The target is the magnesium transporter CorA.

Target sequence: MLQPRPDPSASASVSQAGWPGLIWAWVFDAEGRATPLGGRPLEAVLSDPEASVWLHFNLADLRGRDWIAERSPLPEGARTLLLEDDDHLSLVAEDGALVGVFADFRREFDHGTQDLARLRFVLSGPLLVTCRRHALHAVEEVRGALLSGRSFEGGGLGVLESIFENFAAQVGAVARELSGQIEKIEDRVVDETVAAEDVRLGPIRRTALKLNRQLGALRLHFSAFVDNAGEDQVPEAVAAMVERVALRLDTVGREIEAIQERARILQEEVAAKAAAETNRQLSALSGMTALFLPATLVTGLFGMNTHGLPFESSPSGFWLAFLCGGLGSAAVYLYLRWLGLMK

Starting binder sequence: SEEKAELLRSLAERLLEEFEEHVAETGDESFNGGVTRSNVELAADALIDMADHIDDEDFEEYANEDTADLVLTVFRYSGLTELLEEFEEFLQ

The two are predicted to dock like this:
């Protein structure tokens, strides 16, 4: 199991001394090549119309929250939304900026859990500000790509889109893993290991349901932004990015829904096979009982020490009782077969 | 509690009824803002899950932040203000 990663804010604080709570800061040129902000004043960098900046903060540091609230160049409405304590997912336009709360996987993997955390963000022109409480997988993947020299066309916009796409890709990877697990169970259904396969479907269904519920809210926020007046309140490039992400989230959401349906159908098939086998076993036992009951009754009657039984004194009375019992059992068998209760 | 479970089941039933009434009146399989049948059914199912497990030790798994987000989002974009307010009161 993975150990918790060190807090990135410790590393970023060394590289960005004087900005409390800042984990890192990157400046992008017109070609999307990234360099650290360093000691350059933010306002000087943003005076270049071709420059873009990404600031990443630790929400646990109150000093970083104070800087965002009081000194950042973000519109006041966007600052307020970025710093809210409400971790509900959202996507809105505020004063020409794209503001929202997105979901991401935690960098810390726990086997058996898919805990999602929140990424808060504001994209205001060339400035992207992101905030988190825990190290996030998609965000760290984008940082890793920057450290490896990858350029991000569009600067902050490209970074934000890449974060969203990395999240969607991770959801897709989980979906493909679940699909593979379902395929293995489907193959094993032929081997008649019904009870064990039913147990293994529970975790798959729970994982798919959890992801579907989280994606449902995200898909709805993005589609609503695209379909309602939100697109008119942000630059065209931002609106186009939101539309691309909306389509991507819709695609992975449909994959999760398909997995849920496949798992449900498979579970019903497994249950039906188990029920059919149980019913066959009960039918066989009932048939045996039904065949023996008439014979037992007849032989019991003739075994009684009572006076007046038919054929009591006959030398062939034993064989008549045997025949009566056999005929009774045969009649019950044929009646049950006629009813369709036995094969 | 039993009262809270009945509220949650009522919210799910009312959500489904409002959606089916909308479909019958307009022929549109979605509420304004793109709330589809899939979204409505997912939210209603979540409400029923919460109601069924309200007294369980693991209730937080059924009423977690993500599930609450889904239900709130569906009510908000559906325009179902009464249902939204009732669910918000439950969450408190």
């Amino acid at each position: 199991m993975l150990q918790p990663r060190p807090d990135p804010s410790a590393s970023a604080s060394v590289s960005q001394a004087g900005w409390p709570g800042l984990i890192w800061a990157w400046v992008f040129d017109a070609e999307g090549r990234a360099t650290p902000l360093g000691g350059r004043p933010l306002e000087a960098v943003l005076s270049d119309p071709e420059a873009s900046v990404w600031l990443h903060f630790n929400l646990a540091d109150l000093r970083g929250r104070d800087w965002i609230a009081e000194r950042s160049p973000l519109p006041e409405g966007a600052r307020t939304l970025l710093l809210e304590d409400d971790d509900h997912l959202s996507l809105v336009a505020e004063d020409g900026a794209l503001v929202g709360v997105f979901a991401d996987f935690r960098r810390e993997f726990d086997h058996g859990t898919q805990d999602l955390a929140r990424l808060r963000f504001v994209l205001s022109g060339p400035l992207l500000v992101t905030c988190r409480r825990h190290a996030l997988h998609a965000v760290e993947e984008v940082r890793g790509a920057l450290l490896s020299g990858r350029s991000f066309e569009g600067g902050g916009l490209g970074v934000l889109e890449s974060i969203f796409e990395n999240f969607a890709a991770q959801v897709g990877a989980v979906a493909r893993e679940l699909s593979g697990q379902i395929e293995k169970i489907e193959d094993r259904v032929v081997d008649e290991t019904v009870a064990a396969e039913d147990v293994r479907l529970g975790p798959i269904r729970r994982t798919a349901l959890k992801l579907n519920r989280q994606l449902g809210a995200l898909r709805l926020h993005f589609s609503a932004f695209v379909d309602n007046a939100g697109e008119d309140q942000v630059p065209e490039a931002v609106a186009a990015m939101v539309e691309r992400v909306a389509l991507r989230l819709d695609t992975v959401g449909r994959e999760i829904e398909a997995i849920q349906e496949r798992a449900r159908i498979l579970q019903e098939e497994v249950a039906a096979k188990a029920a059919a086998e149980t019913n066959r076993q009960l039918s066989a036992l009932s048939g045996m009982t039904a065949l023996f009951l008439p014979a037992t009754l007849v032989t019991g009657l003739f075994g009684m020490n009572t006076h007046g039984l038919p054929f009591e004194s006959s030398p062939s009375g034993f064989w008549l009782a045997f025949l009566c019992g056999g005929l009774g059992s045969a009649a019950v068998y044929l009646y049950l077969r006629w009813l369709g209760l036995m094969k | 509690s039993e009262e809270k479970a009945e509220l949650l089941r009522s919210l799910a039933e009312r959500l489904l009824e409002e959606f089916e009434e909308h479909v019958a009146e307009t022929g549109d399989e979605s509420f304004n803002g793109g709330v589809t049948r899939s979204n409505v059914e997912l939210a209603a199912d979540a409400l029923i899950d919460m109601a069924d497990h309200i007294d369980d030790e693991d209730f937080e798994e059924y009423a977690n932040e993500d599930t609450a987000d889904l239900v709130l989002t569906v009510f908000r974009y559906s325009g179902l203000t009464e249902l939204l307010e009732e669910f918000e009161e439950f969450l408190q």

All structures and binding outcomes described here are computed predictions, not measurements.

## Design 1: D69L

D69L is predicted to be highly detrimental to binding relative to the starting sequence, which is the first baseline. In binder helix 4, D69 forms a salt bridge with target R118, rests against target H88, and hydrogen bonds to H88 and the backbone of target L89. With leucine, the binder cannot be placed reliably on the target. Leucine is close to aspartate in size but has no charge or hydrogen-bonding group, so the polar network probably anchors the complex. D69 stays.

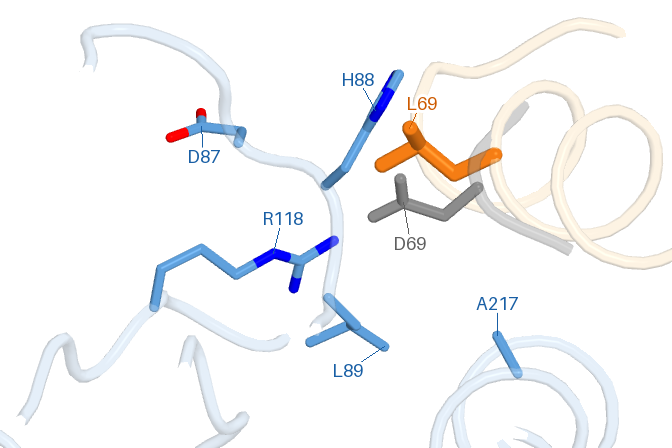
D69L near target D87, H88, L89, R118 and A217, with the old side chain gray, the new one orange and target residues blue. In every panel, a dashed line is a polar contact in that particular model; the text goes by what most predictions agree on, which may be fewer bonds.

## Design 2: D66N

With D66N in place, the target is predicted to be engaged better than by the baseline. D66, in binder helix 3, pairs with target R118 and hydrogen bonds to target Q214, whereas N66 only grazes target K210, R213 and Q214. Elsewhere, binder Y62 gains a hydrogen bond to target R213, and binder S38 loses its bond to target E257. The local contacts do not explain the gain, though the binder may settle into a more favorable position. D66N enters the baseline.

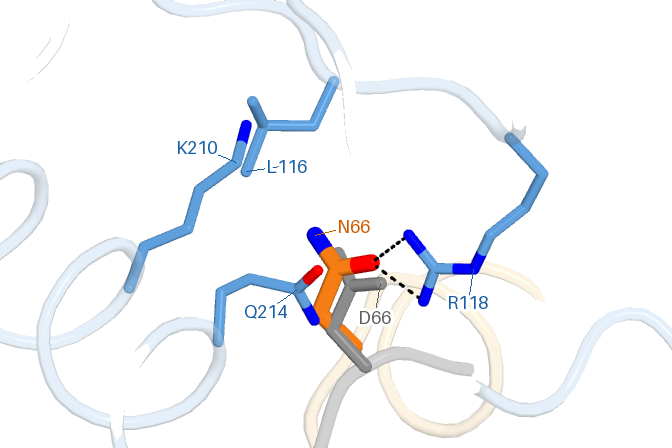
D66N with target L116, R118, K210 and Q214.

## Design 3: N66Q

N66Q on the binder takes predicted binding down from the baseline. The longer amide lies against target Q214, which asparagine hardly reaches. Binder N39 loses its packing against target L220, and binder A46 and Y62 lose contacts with target R213. In exchange, binder V35, S38 and T67 pick up target L220, E257 and R213, respectively. The extra methylene seems to push the interface into a poorer arrangement, and N66 is kept.

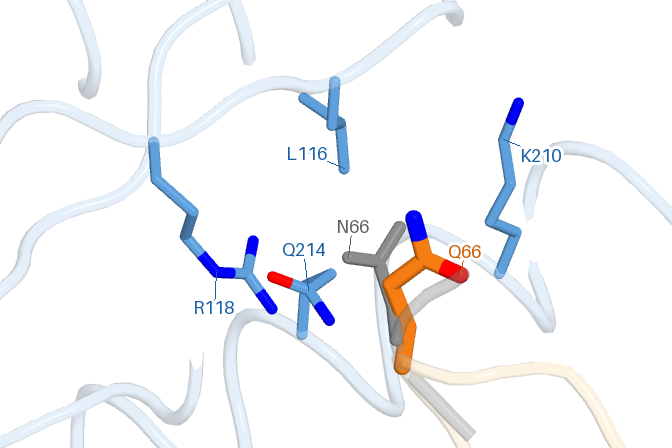
N66Q with target L116, R118, K210 and Q214.

## Design 4: L42F and L70I

The computed outcome of L42F with L70I is a loss of binding. Position 42, in binder helix 2, still contacts target N212 and R213, and position 70, in helix 4, still contacts target R213 and G216. However, binder V35 replaces N39 against target L220, and binder A46 comes away from R213. A larger ring or a beta-branched side chain may fit this stretch of target helix less well than leucine, but their effects cannot be separated. Both leucines stay.

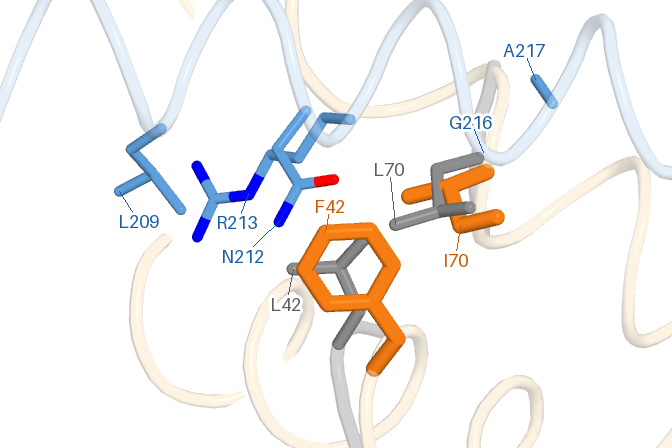
L42F and L70I with target L209, N212, R213, G216 and A217.

## Design 5: L72M and Y77F

With L72M and Y77F, both in binder helix 4, the modelled affinity falls. Methionine keeps leucine's contact with target H88. Phenylalanine keeps the ring against target L220, H221 and A224, but lacks the hydroxyl that hydrogen bonds to H221. That loss is a plausible cause, although methionine may contribute. Among other shifts, binder Y62 loses its bond to target R213, and binder E65 approaches the like-charged target D87. Neither substitution is kept.

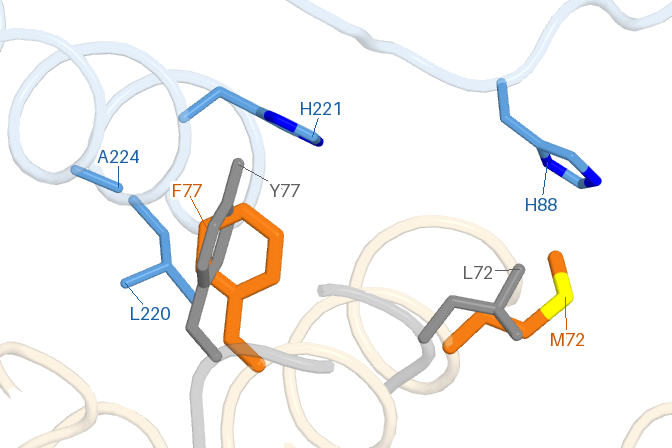
L72M and Y77F with target H88, L220, H221 and A224.

## Design 6: D45H

D45H is expected to be detrimental to binding relative to the baseline. D45, in binder helix 2, forms a salt bridge with target R213, and histidine replaces it with a hydrogen bond. A largely neutral imidazole is probably a weaker partner for arginine than a carboxylate is. D45 stays.

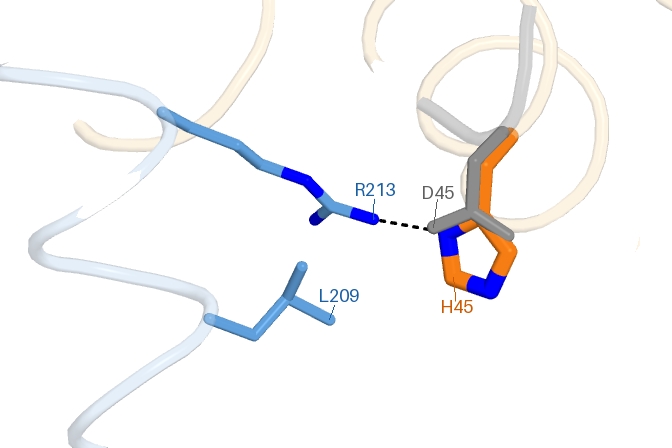
D45H with target L209 and R213.

## Design 7: Y62F and V74G

With Y62F and V74G in place, the target is predicted to be engaged far worse than by the baseline. In binder helix 3, F62 cannot make tyrosine's hydrogen bond to target R213 and only brushes it. Binder position 74 has marginal contact with target L220 before and after, but glycine there may destabilize helix 4, which carries much of the interface. Either change could be responsible, and both are dropped.

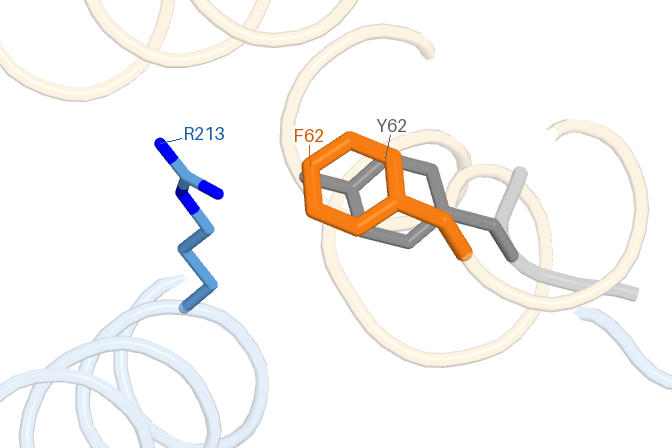
Y62F with target R213.

## Design 8: N39F and V74L

N39F and V74L on the binder bring computed binding down from the baseline. In helix 2, F39 extends asparagine's contact with target L220 to target G216 and R219, while binder L74 remains as peripheral as valine. Meanwhile, binder L72 leaves target H88 and binder T73 leaves target A217. Added bulk at either site may lift helix 4 away, outweighing the wider local contact. The baseline is unchanged.

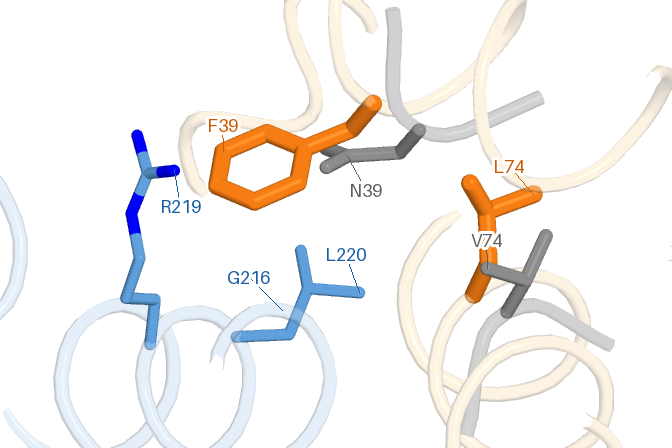
N39F and V74L with target G216, R219 and L220.

## Design 9: T67G

The predicted outcome of T67G is a gain in binding. This binder residue lies in the loop between helices 3 and 4, and only skims target R213 as either threonine or glycine. The backbone of binder N66 now hydrogen bonds to R213, while the bond from binder Y62 disappears. Glycine's flexibility may let the neighboring backbone turn toward the arginine. T67G is carried forward.

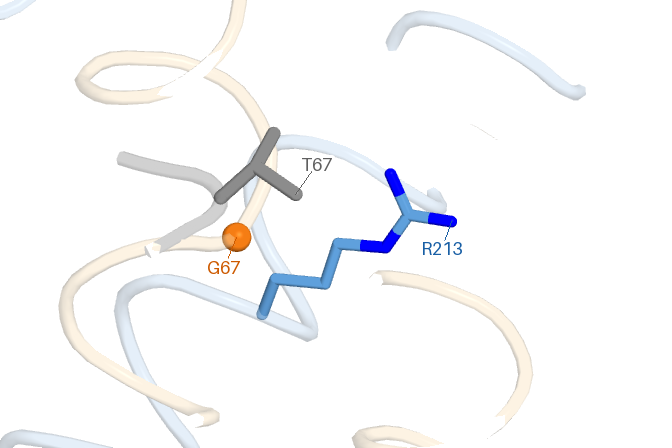
T67G with target R213.

## Design 10: A46Y

With A46Y, the predicted affinity falls sharply. Both side chains rest against target R213 from binder helix 2, so the contacts alone do not explain the drop. Binder L42, D49 and L70 also surround that arginine, and there is probably room for a methyl group but not a phenol ring. A46 stays.

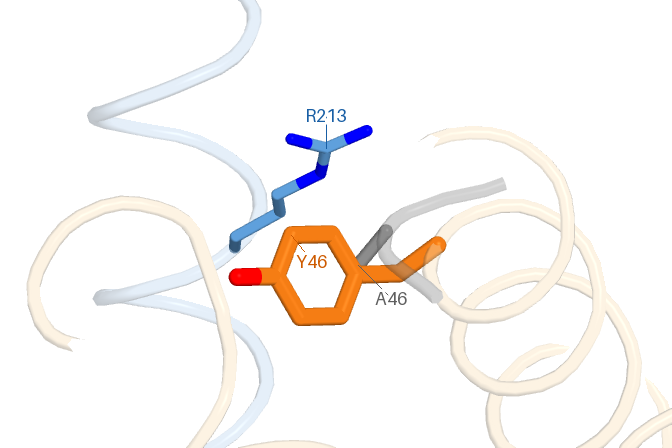
A46Y with target R213.

## Design 11: D49A and Y77L

D49A with Y77L is predicted to be detrimental to binding relative to the baseline. In binder helix 2, alanine removes a salt bridge to target R213. Binder L77 still meets target L220 and A224, but gives up both packing and hydrogen bonding with target H221. Binder T73 also loses contact with target A217. Each substitution removes a polar interaction, so the cost may be shared, and neither is retained.

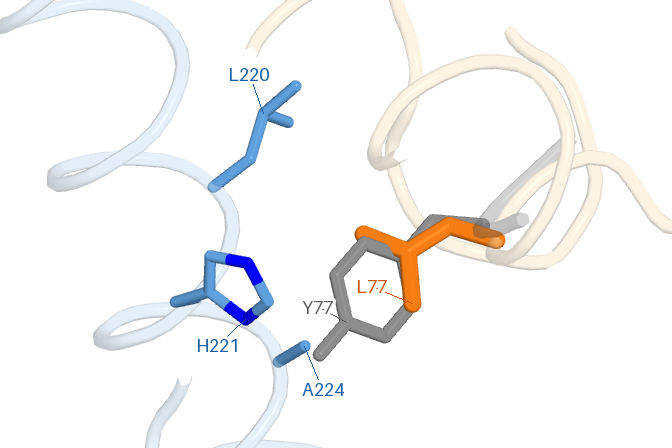
Y77L with target L220, H221 and A224.

## Design 12: G34L and T73A

With G34L and T73A in place, modelled engagement of the target is better than for the baseline. G34, in a binder loop, scarcely reaches target L220, whereas leucine lies across target S223, A224 and D227. In binder helix 4, A73 loses threonine's hydrogen bond to target H221 but stays against target A217, L220 and H221. Binder D45 also forms its salt bridge with target R213, which the preceding baseline lacks. The gain may come from leucine covering more surface, alanine allowing a closer fit, or both. The pair joins the baseline.

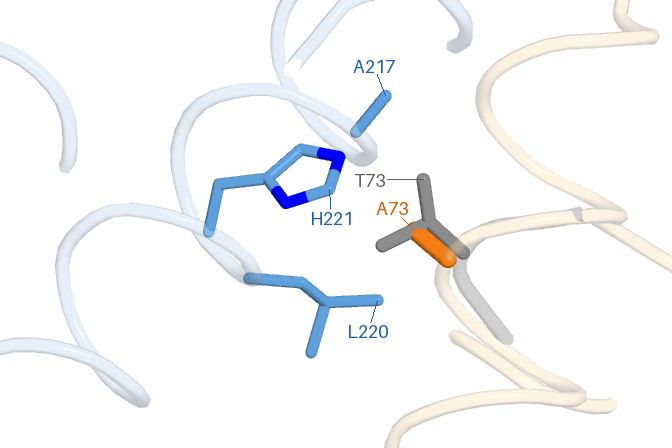
T73A with target A217, L220 and H221.

## Design 13: L83M

L83M on the binder leaves predicted binding about level with the baseline. Position 83 is in helix 5, where neither side chain makes lasting contact with the target. A conservative hydrophobic exchange there presumably leaves the interface undisturbed. It is not adopted.

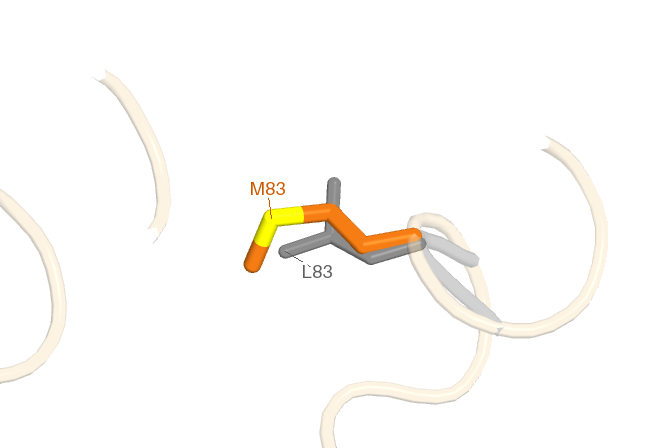
L83M, with no target residue near enough to draw.

## Design 14: L84E

The computed outcome of L84E is no real change in binding. This position in binder helix 5 also lacks steady target contact with either residue, which probably explains why even a new charge is tolerated. The baseline keeps L84.

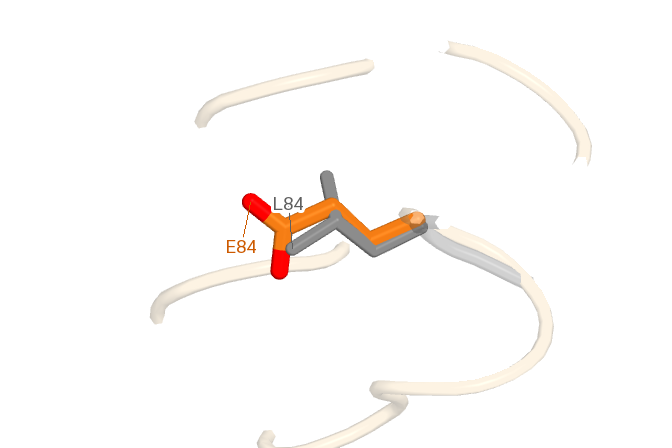
L84E, with no target residue near enough to draw.

## Design 15: L34I

With L34I, the predicted affinity stays about where it is. Isoleucine in the binder loop keeps the contacts with target A224 and D227 and loses the contact with target S223. This suggests that either aliphatic shape serves and that reaching S223 is dispensable. L34 remains.

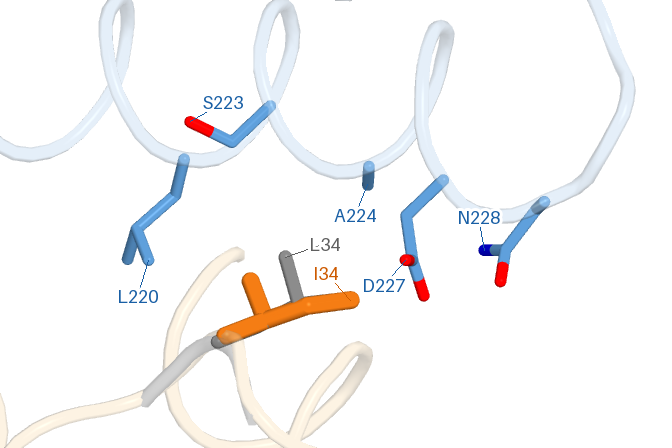
L34I with target L220, S223, A224, D227 and N228.

## Design 16: N66H

N66H is expected to be roughly neutral for binding relative to the baseline. The backbone hydrogen bond to target R213 survives the change of side chain. Histidine adds packing against target K210, while binder E65 loses its salt bridge to that lysine, and these effects may cancel. N66 stays.

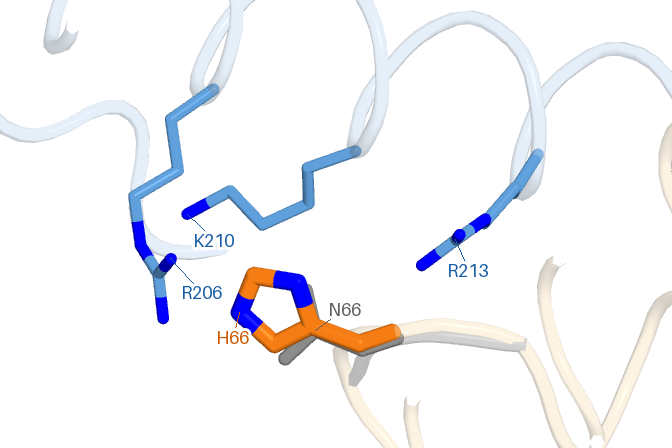
N66H with target R206, K210 and R213.

## Design 17: N39I

With N39I in place, the target is predicted to be engaged about as well as by the baseline. Both residues sit against target L220 from binder helix 2, and making this contact more hydrophobic brings no evident benefit. N39 is kept.

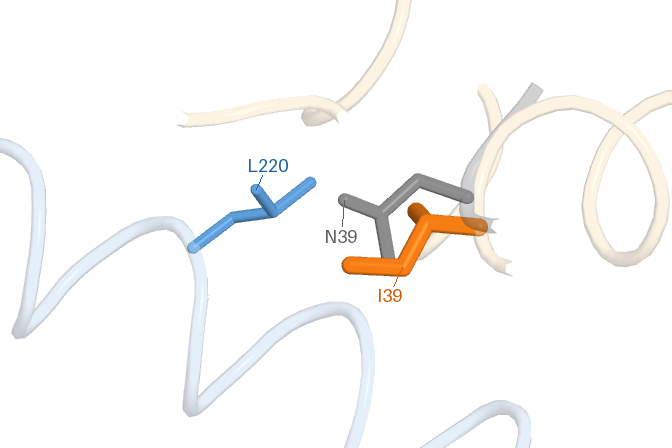
N39I with target L220.

## What the predictions favor

The best binder overall is design 12, which carries G34L, D66N, T67G and T73A. It is predicted to bind far better than the starting sequence, and its interface is modelled with confidence.

Final binder sequence: SEEKAELLRSLAERLLEEFEEHVAETGDESFNGLVTRSNVELAADALIDMADHIDDEDFEEYANENGADLVLAVFRYSGLTELLEEFEEFLQ

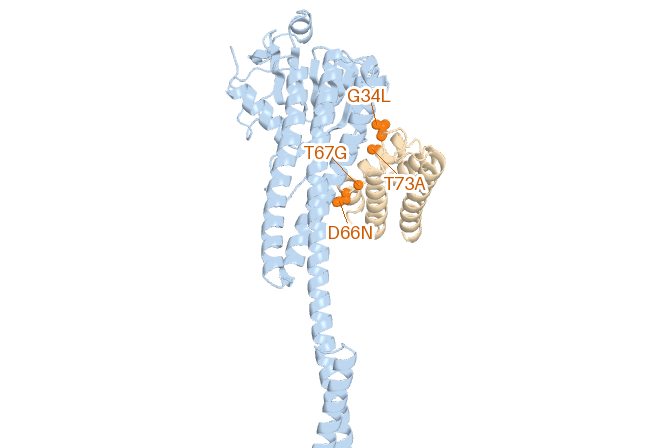
The final complex, with the target pale blue, the binder pale orange and side chains that differ from the start shown as orange spheres.

The predictions favor aspartate at binder position 69, where it links target H88, L89 and R118. Around target R213, they favor acidic side chains at binder positions 45 and 49, a small residue at 46, and leucines at 42 and 70, though the evidence for 42, 49 and 70 comes from paired substitutions. Glycine at binder position 67 appears to help the backbone reach the same arginine. Beside it, position 66 does better with asparagine than with aspartate or glutamine, and histidine serves about as well as asparagine.

Along the target helix from A217 to D227, the favored binder has leucine or isoleucine at 34, alanine at 73, and tyrosine at 77 for both packing and a hydrogen bond to target H221. The benefits at these positions are also inferred from pairs. Binder position 39 accepts asparagine or isoleucine, and 83 and 84 tolerate the changes tried.

The clearest things to avoid in the binder are a hydrophobic replacement for D69, a large ring at 46, and Y62F combined with V74G. The predictions also disfavor giving up the salt bridges to target R213, and the pairs that put phenylalanine at binder position 39, 42 or 77, even where the ring keeps or widens the local packing.